The target is a DUF6265 domain-containing protein from Flavobacteriaceae, or possibly one domain of it: MKKVYPLLFLMALFTVQSCAQDNKLRFLEGTWKVENKETYEEWKADGKDGLTGRSYRIRDGKEITTERLQIRKDKKDIIYTATVLNQNQGKGIDFKLNREIKEVFAFENPEHDFPKKIIYTQIGDNKLQVKVLGENDKGFILTMIKQ

The starting design is a 94-residue minibinder: QENESQFFSSASEARKFFDSEMKNLGEGVKKRLDKMIEMYKENPEKFEKNQDELLDELVKAMKKENENGKISEAKLRSKARFLIAIIKQMLDDQ

In silico complex, binder last:
């Protein structure tokens, strides 16, 4: 009647899923290059639960940072913030992780004009797909290779 | 449930997607977009530094073609920003 296995299994499964999703964001750490482009995304650990990053281009041998990126925990939410340099008066745009989608990391802001969703999918150890979607899920897909 | 993907992943696909979006636009908006393409080709960094102003001008042109007011300014701005994103994907590292 006090069968610990069924209860512990359910609690362990729930706990493992929550930790695995949060820990799986660490796969972003490193430098990623868009296939066939001199466009890069770089992520580093930022404290215990966060990531900080940037988007940049290489042009004429120089790195040109175009965006600053952050993933942080805010209460129960995971927040992706993109700050496009020299635009929006330097204001970051926040996207909230949709925890109901477990197979990918879908960051959503339906109030934003474009994009409304930024979706990271790990395809393998060194390959990343990023969907950048707007109204009616129209948008583009980037394939990035870990450097 | 979209059988017809609204995604693109290459400059060639971005061009086709852009051309399809252009079909539904009036001549004033098309002329503005052509100018923006030439500006990006000439100096992408300068384009990006002025992108807020270029976006506002594109939205203004779209509003003139939206004289019945059926499409909200927020939706026009969303489409304008999407078109700018397509231009960049079409032209970056070409």
């Amino acid at each position: 009647m006090k069968k610990v296995y069924p209860l512990l299994f359910l609690m362990a499964l729930f706990t493992v899923q929550s930790c695995a999703q949060d820990n799986k964001l660490r796969f972003l750490e490193g430098t990623w290059k868009v296939e066939n482009k001199e466009t890069y995304e770089e992520w580093k650990a930022d404290g215990k639960d966060g990531l900080t990053g940037r988007s940049y281009r290489i042009r004429d041998g120089k790195e040109i940072t175009t965006e600053r990126l952050q993933i942080r925990k805010d209460k129960k939410d995971i927040i992706y913030t993109a700050t496009v340099l020299n635009q929006n008066q330097g204001k970051g745009i926040d996207f909230k992780l949709n925890r109901e989608i477990k197979e990918v990391f879908a960051f959503e802001n339906p109030e934003h004009d474009f994009p409304k969703k930024i979706i990271y999918t790990q395809i393998g150890d060194n390959k990343l797909q990023v969907k950048v979607l707007g109204e009616n899920d129209k948008g583009f897909i980037l394939t990035m290779i870990k450097q | 449930q979209e059988n017809e993907s609204q995604f693109f992943s290459s400059a060639s696909e971005a061009r086709k997607f852009f051309d399809s979006e252009m079909k539904n636009l009036g001549e004033g908006v098309k002329k503005r977009l052509d100018k923006m393409i030439e500006m990006y080709k000439e100096n992408p960094e300068k384009f990006e530094k002025n992108q807020d102003e270029l976006l506002d001008e594109l939205v203004k042109a779209m509003k003139k073609e939206n004289e019945n007011g059926k499409i909200s300014e927020a939706k026009l701005r969303s489409k304008a920003r999407f078109l700018i994103a397509i231009i960049k994907q079409m032209l970056d590292d070409q």

The target site combines strands, which carry Arg57, Arg59 and the stretch from Lys138 to Ile141, with loops bearing Lys37, Gln87, Asp113 and Phe114. The binder meets it mainly through an N-terminal loop and helices 3 and 4. Every structure here, like every gain, loss or tie, is computed and not measured. Each step alters the parent sequence, meaning the best design so far.

What happens when we change the binder's Tyr40 to Leu in helix 2 and Glu48 to Asp in helix 3?

Prediction: The design ranks worse. Tyr40 hydrogen-bonds to the target's Arg57, whereas leucine has no polar group and finds no lasting partner. Asp48 preserves the salt bridge to that arginine. The lost hydrogen bond may matter, but paired replacements leave the cause open.

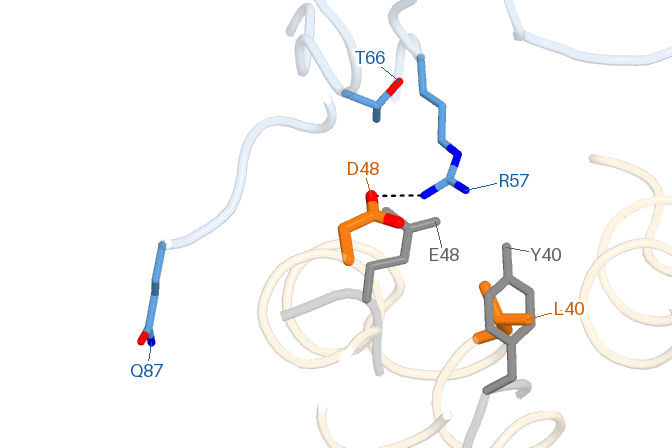
Tyr40 to Leu and Glu48 to Asp near target Arg57, Thr66 and Gln87, with old side chains gray, new ones orange and target residues blue. Throughout, dashed lines are the polar contacts of just the one model drawn; some don't hold up in repeat predictions, and the text doesn't count them.

How does the binder's N-terminal loop respond to Gln6 to Glu and Phe7 to Val?

Prediction: The rank is essentially unchanged. Position 6 bonds to target Gly139 backbone to backbone, which glutamate does just as glutamine did. Valine keeps the phenylalanine's contacts with target Leu133, Gly139 and Ile141 and adds Phe140, so a smaller hydrophobic group seems adequate.

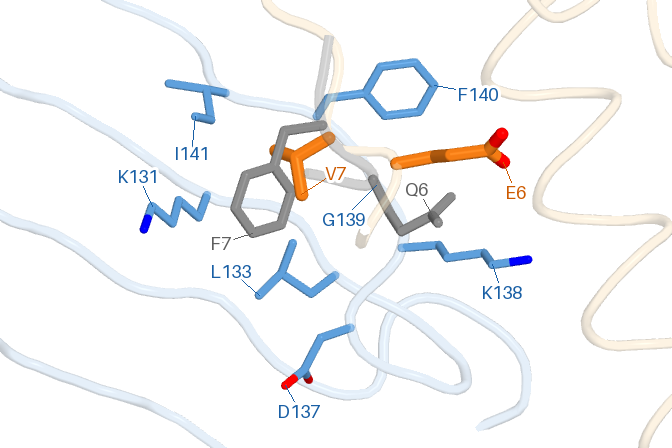
Gln6 to Glu and Phe7 to Val beside target Leu133 and Asp137 through Ile141.

Suppose Phe7 to Val comes with Glu48 to Leu instead?

Prediction: It ranks about level with the parent sequence. Val7 now rests on target Gly139 and Ile141 without Leu133. Leu48 gives up the salt bridge to target Arg57 and only grazes the surface, suggesting that this bridge is dispensable.

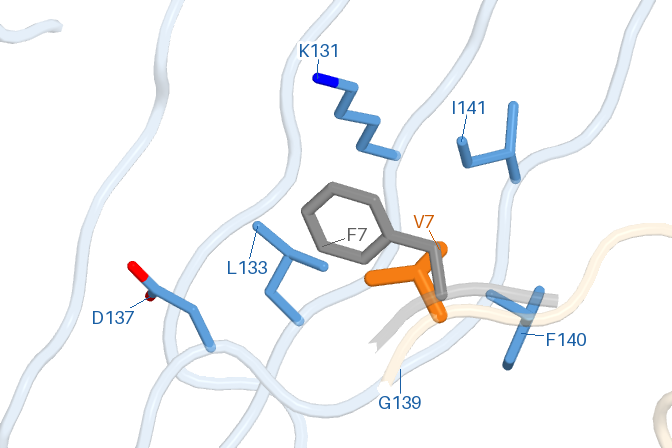
Phe7 to Val with target Leu133, Gly139, Phe140 and Ile141.

What do Glu45 to Phe and Asp52 to Pro do in helix 3?

Prediction: This variant is predicted to bind far worse. Glu45 only brushes target Arg59, while phenylalanine settles against Ile64. Pro52 still touches target Gln87 but loses the aspartate's hydrogen bond to the Asn88 backbone. Proline also lacks the amide hydrogen a helix relies on, so it may distort the binder. Consistent with a wider shift, binder Phe8 loses its backbone bond to target Gly139.

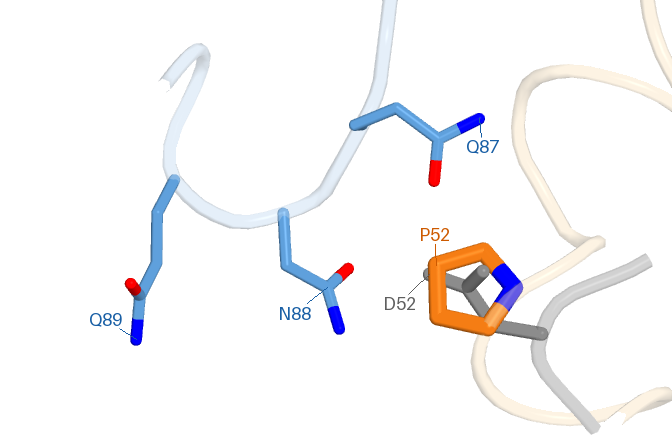
Asp52 to Pro beside target Gln87, Asn88 and Gln89.

And if the same helix takes Gln51 to Leu and Asp52 to Thr?

Prediction: The pair ranks worse. Leu51 lies against target Gln87 but cannot hydrogen-bond to it as glutamine does. Thr52 exchanges the aspartate's contacts with Gln87 and Asn88 for a bond to the target's Asn86 backbone. This polar loop seems better matched by the original pair.

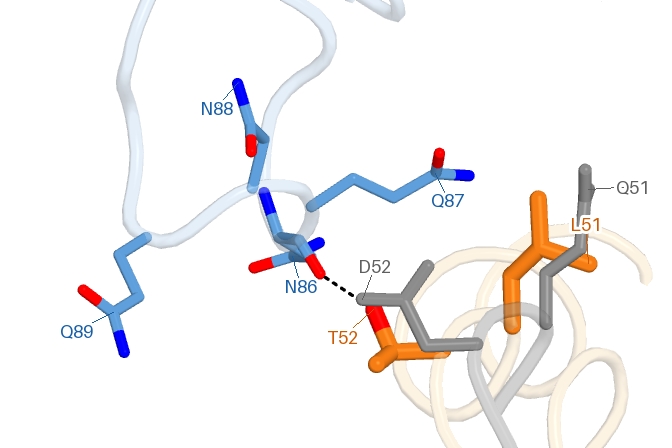
Gln51 to Leu and Asp52 to Thr along target Asn86 through Gln89.

Where do Phe7 to Tyr in the loop and Arg32 to Lys in helix 2 take us?

Prediction: The design ranks better and becomes the parent sequence, with both replacements carried forward. Tyrosine keeps an aromatic ring on the target's hydrophobic Leu133 and Ile141, though it no longer touches Gly139. Neither residue at position 32 has a steady target partner. These contacts do not explain the gain, and neither replacement can claim it alone.

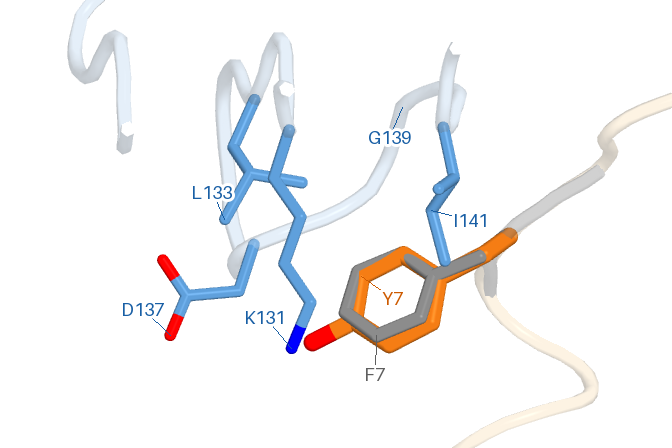
Phe7 to Tyr near target Lys131, Leu133, Gly139 and Ile141.

What follows from Gln51 to Arg in helix 3 and Arg77 to Met in helix 4?

Prediction: The result ranks far worse. Arg51 retains the hydrogen bond to target Gln87 but loses the close packing. Uncharged Met77 still touches target Asp113, without the salt bridge that arginine makes in the current parent sequence. Binder Asp52 and Arg81 also lose bonds to the target's Gln87 loop, so disruption at both loops may contribute.

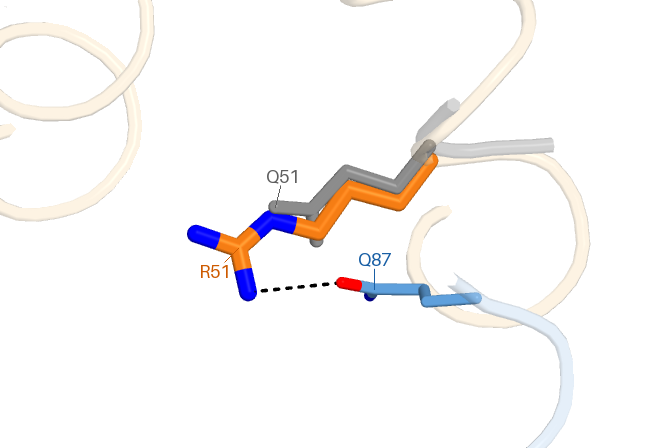
Gln51 to Arg next to target Gln87.

How about Tyr40 to Asp in helix 2, with Arg81 to Lys in helix 4?

Prediction: The rank hardly moves. Asp40 trades the tyrosine's hydrogen bond to target Arg57 for a salt bridge and adds a backbone bond to Arg59. Lys81 drops the bond to target Gln87 but keeps the one to Asn88, the Asp113 salt bridge and the packing on Phe114. Both replacements plausibly retain the chemistry that matters.

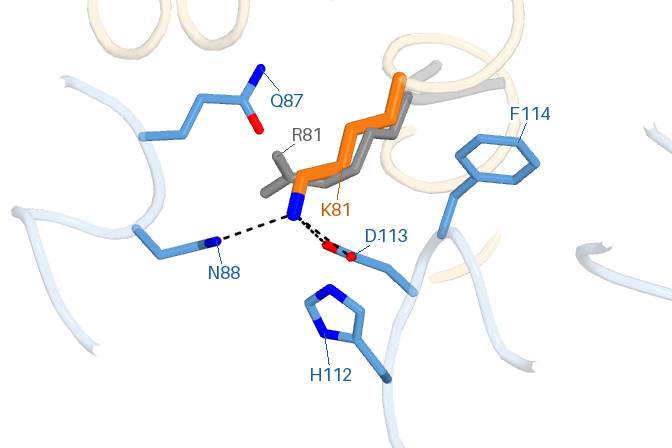
Arg81 to Lys among target Gln87, Asn88, Asp113 and Phe114.

What does helix 3 make of Pro44 to Gln and Glu48 to Lys?

Prediction: Binding is predicted to be far worse. Where proline leans on target Arg59, Gln44 hydrogen-bonds to both Arg57 and Arg59. Glu48 makes only glancing contact in this parent sequence, but lysine brings a positive charge close to Arg57. Since neutral leucine was tolerated earlier, repulsion is a reasonable suspect, although removing the proline could also alter the helix.

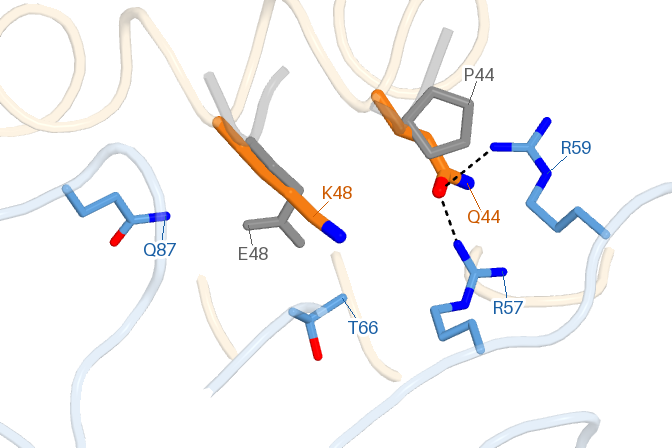
Pro44 to Gln and Glu48 to Lys near target Arg57, Arg59, Thr66 and Gln87.

Now consider Tyr7 to His in the loop and Lys49 to Arg in helix 3: what changes?

Prediction: The design ranks about the same. Histidine stays on target Ile141, leaves Leu133 and gains a hydrogen bond to the Asp137 backbone. Arg49 only skims target Asn86, against which lysine packs. Ile141 is the contact shared by every residue tried at position 7.

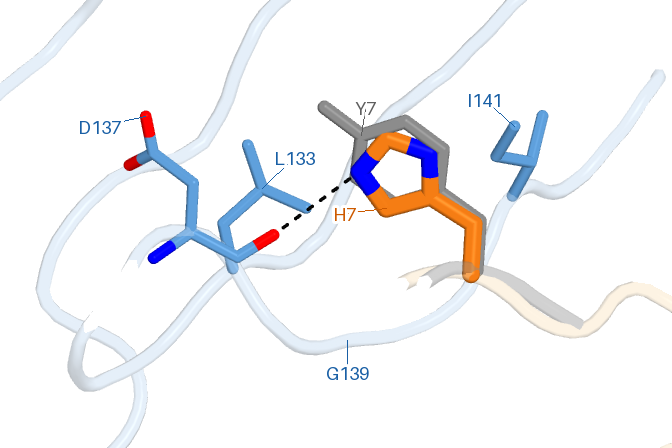
Tyr7 to His with target Leu133, Asp137, Gly139 and Ile141.

Near the binder's C-terminus, what comes of Gln89 to Leu and Asp93 to His?

Prediction: This step ranks far worse. Leu89 keeps the packing on target Phe140, but the glutamine's hydrogen bond to Lys37 gives way to one involving backbone. Position 93 scarcely reaches target Asn36 and Lys37 before or after. Losing a polar side chain and a negative charge beside a lysine may be unfavorable, though the contacts hardly account for so large a drop.

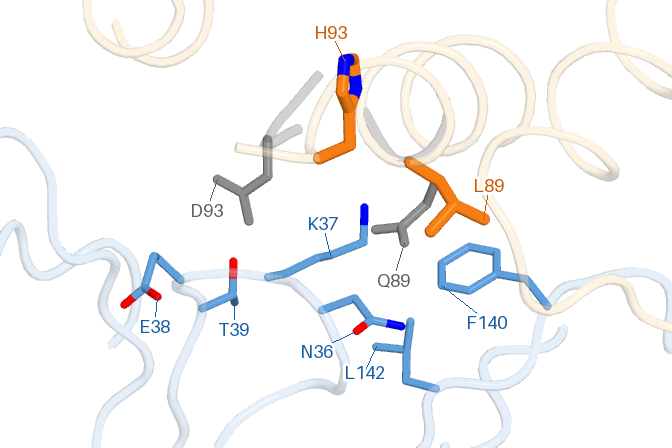
Gln89 to Leu and Asp93 to His near target Asn36, Lys37 and Phe140.

What if the two terminal loops take Gln6 to Lys and Asp92 to Glu?

Prediction: The variant is predicted to bind better, and both replacements enter the parent sequence. Lys6 preserves the backbone bond to target Gly139. Asp92 forms a salt bridge with target Arg57, while the longer glutamate bridges to both Lys37 and Arg57 and packs against the arginine. Binder Asp93 now pairs with Arg57 too. Extra reach into this positive patch is a plausible cause, though the step does not isolate it.

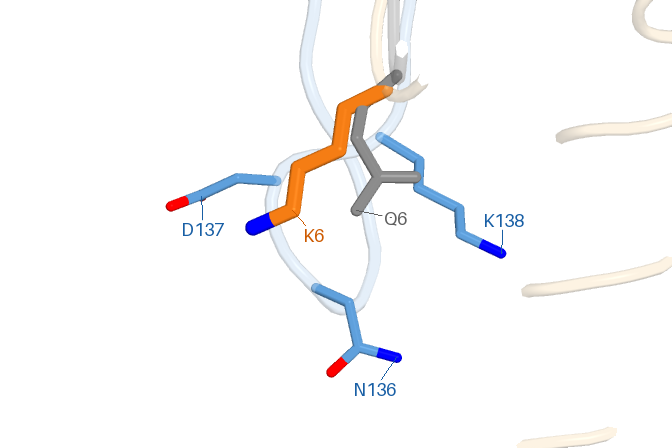
Gln6 to Lys beside target Asn136, Asp137 and Lys138.

What is the effect of Met22 to Leu in helix 1 and Met39 to Lys in helix 2?

Prediction: The design ranks worse. Neither position holds a steady target contact before or after, so direct contacts offer no explanation. Elsewhere, binder Asp93 leaves target Glu38 and Arg57 for Lys37, which could reflect altered packing within the binder.

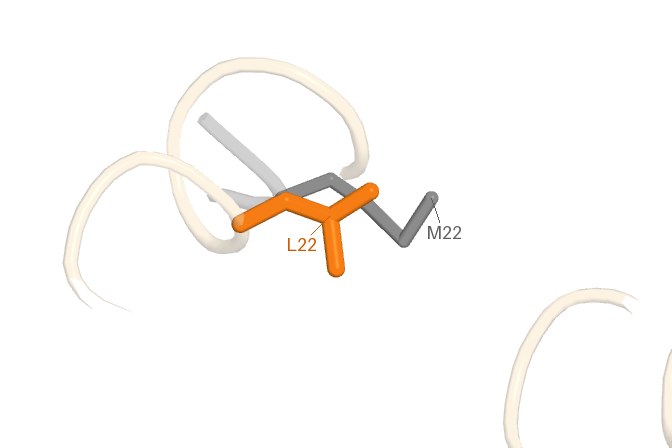
Met22 to Leu, with no target residue close enough to be drawn.

How do Ser20 to Gln in helix 1 and Gln89 to Arg in helix 4 fare?

Prediction: They leave the rank about where it was. Position 20 stays clear of the target. Arg89 still packs on target Phe140, but puts a like charge near Lys37 in place of a hydrogen bond. The glutamine's bond therefore appears inessential, and its loss alone is unlikely to explain the leucine result.

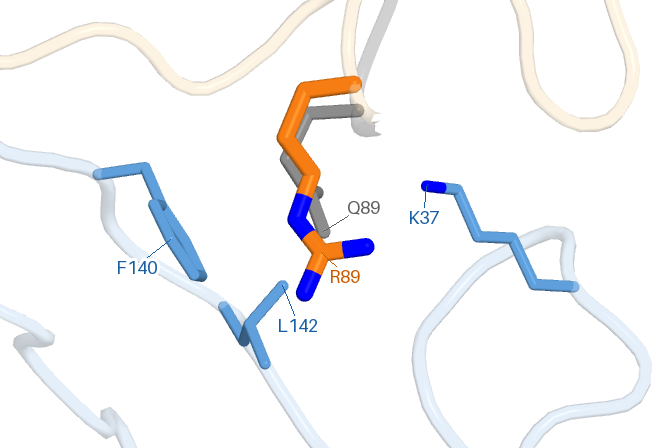
Gln89 to Arg near target Lys37, Phe140 and Leu142.

And when Gln89 to Arg is joined by Asn43 to Asp, in the loop before helix 3?

Prediction: Again there is no clear difference. Position 43 has no lasting target partner either way, and Arg89 once more lies on target Phe140 near Lys37. Binder Asp93 gains a salt bridge to that lysine, perhaps offsetting the repulsion.

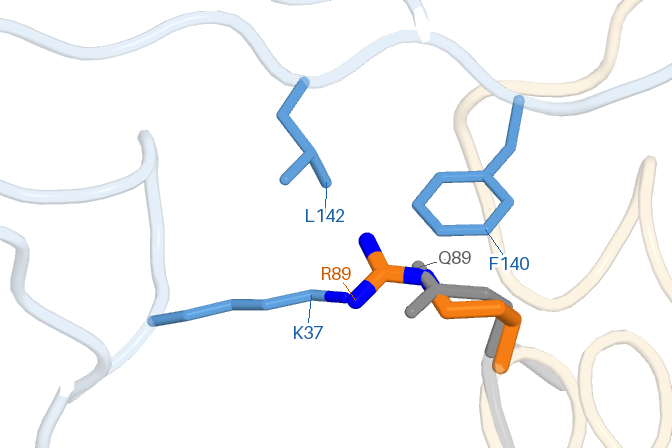
Gln89 to Arg, in this pairing, with target Lys37, Phe140 and Leu142.

The best design overall carries Gln6 to Lys, Phe7 to Tyr, Arg32 to Lys and Asp92 to Glu. It ranks far better than the start, and its interface is predicted with confidence.

Its sequence is: QENESKYFSSASEARKFFDSEMKNLGEGVKKKLDKMIEMYKENPEKFEKNQDELLDELVKAMKKENENGKISEAKLRSKARFLIAIIKQMLEDQ

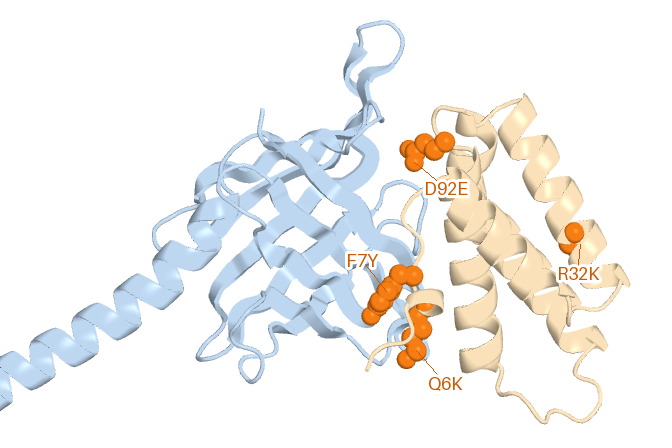
The whole final complex, with the target pale blue, the binder pale orange and side chains that differ from the start as orange spheres.

So what does this target want? The predictions favor a binder whose residues 6 and 8 pair through their backbone with the target strand at Gly139 and Ile141, with a ring or hydrophobic side chain at 7 covering Ile141. In helix 4, they favor positive residues at 77 and 81 facing target Asp113, Phe82 and Ala85 against target Phe114, and a long polar side chain at 89 over target Phe140. Binder Gln51 and Asp52 suit the target's polar Gln87 loop, while acidic Glu92 and Asp93 complement its Lys37 and Arg57 patch.

Because the replacements come in pairs, the cautions are tentative. The predictions argue against proline at 52, a positive charge at 48, and exchanging the polar side chains at 40, 51, 77 or 89 for purely hydrophobic ones. They also favor keeping the binder's Met22 and Met39, even though neither has a steady contact with the target.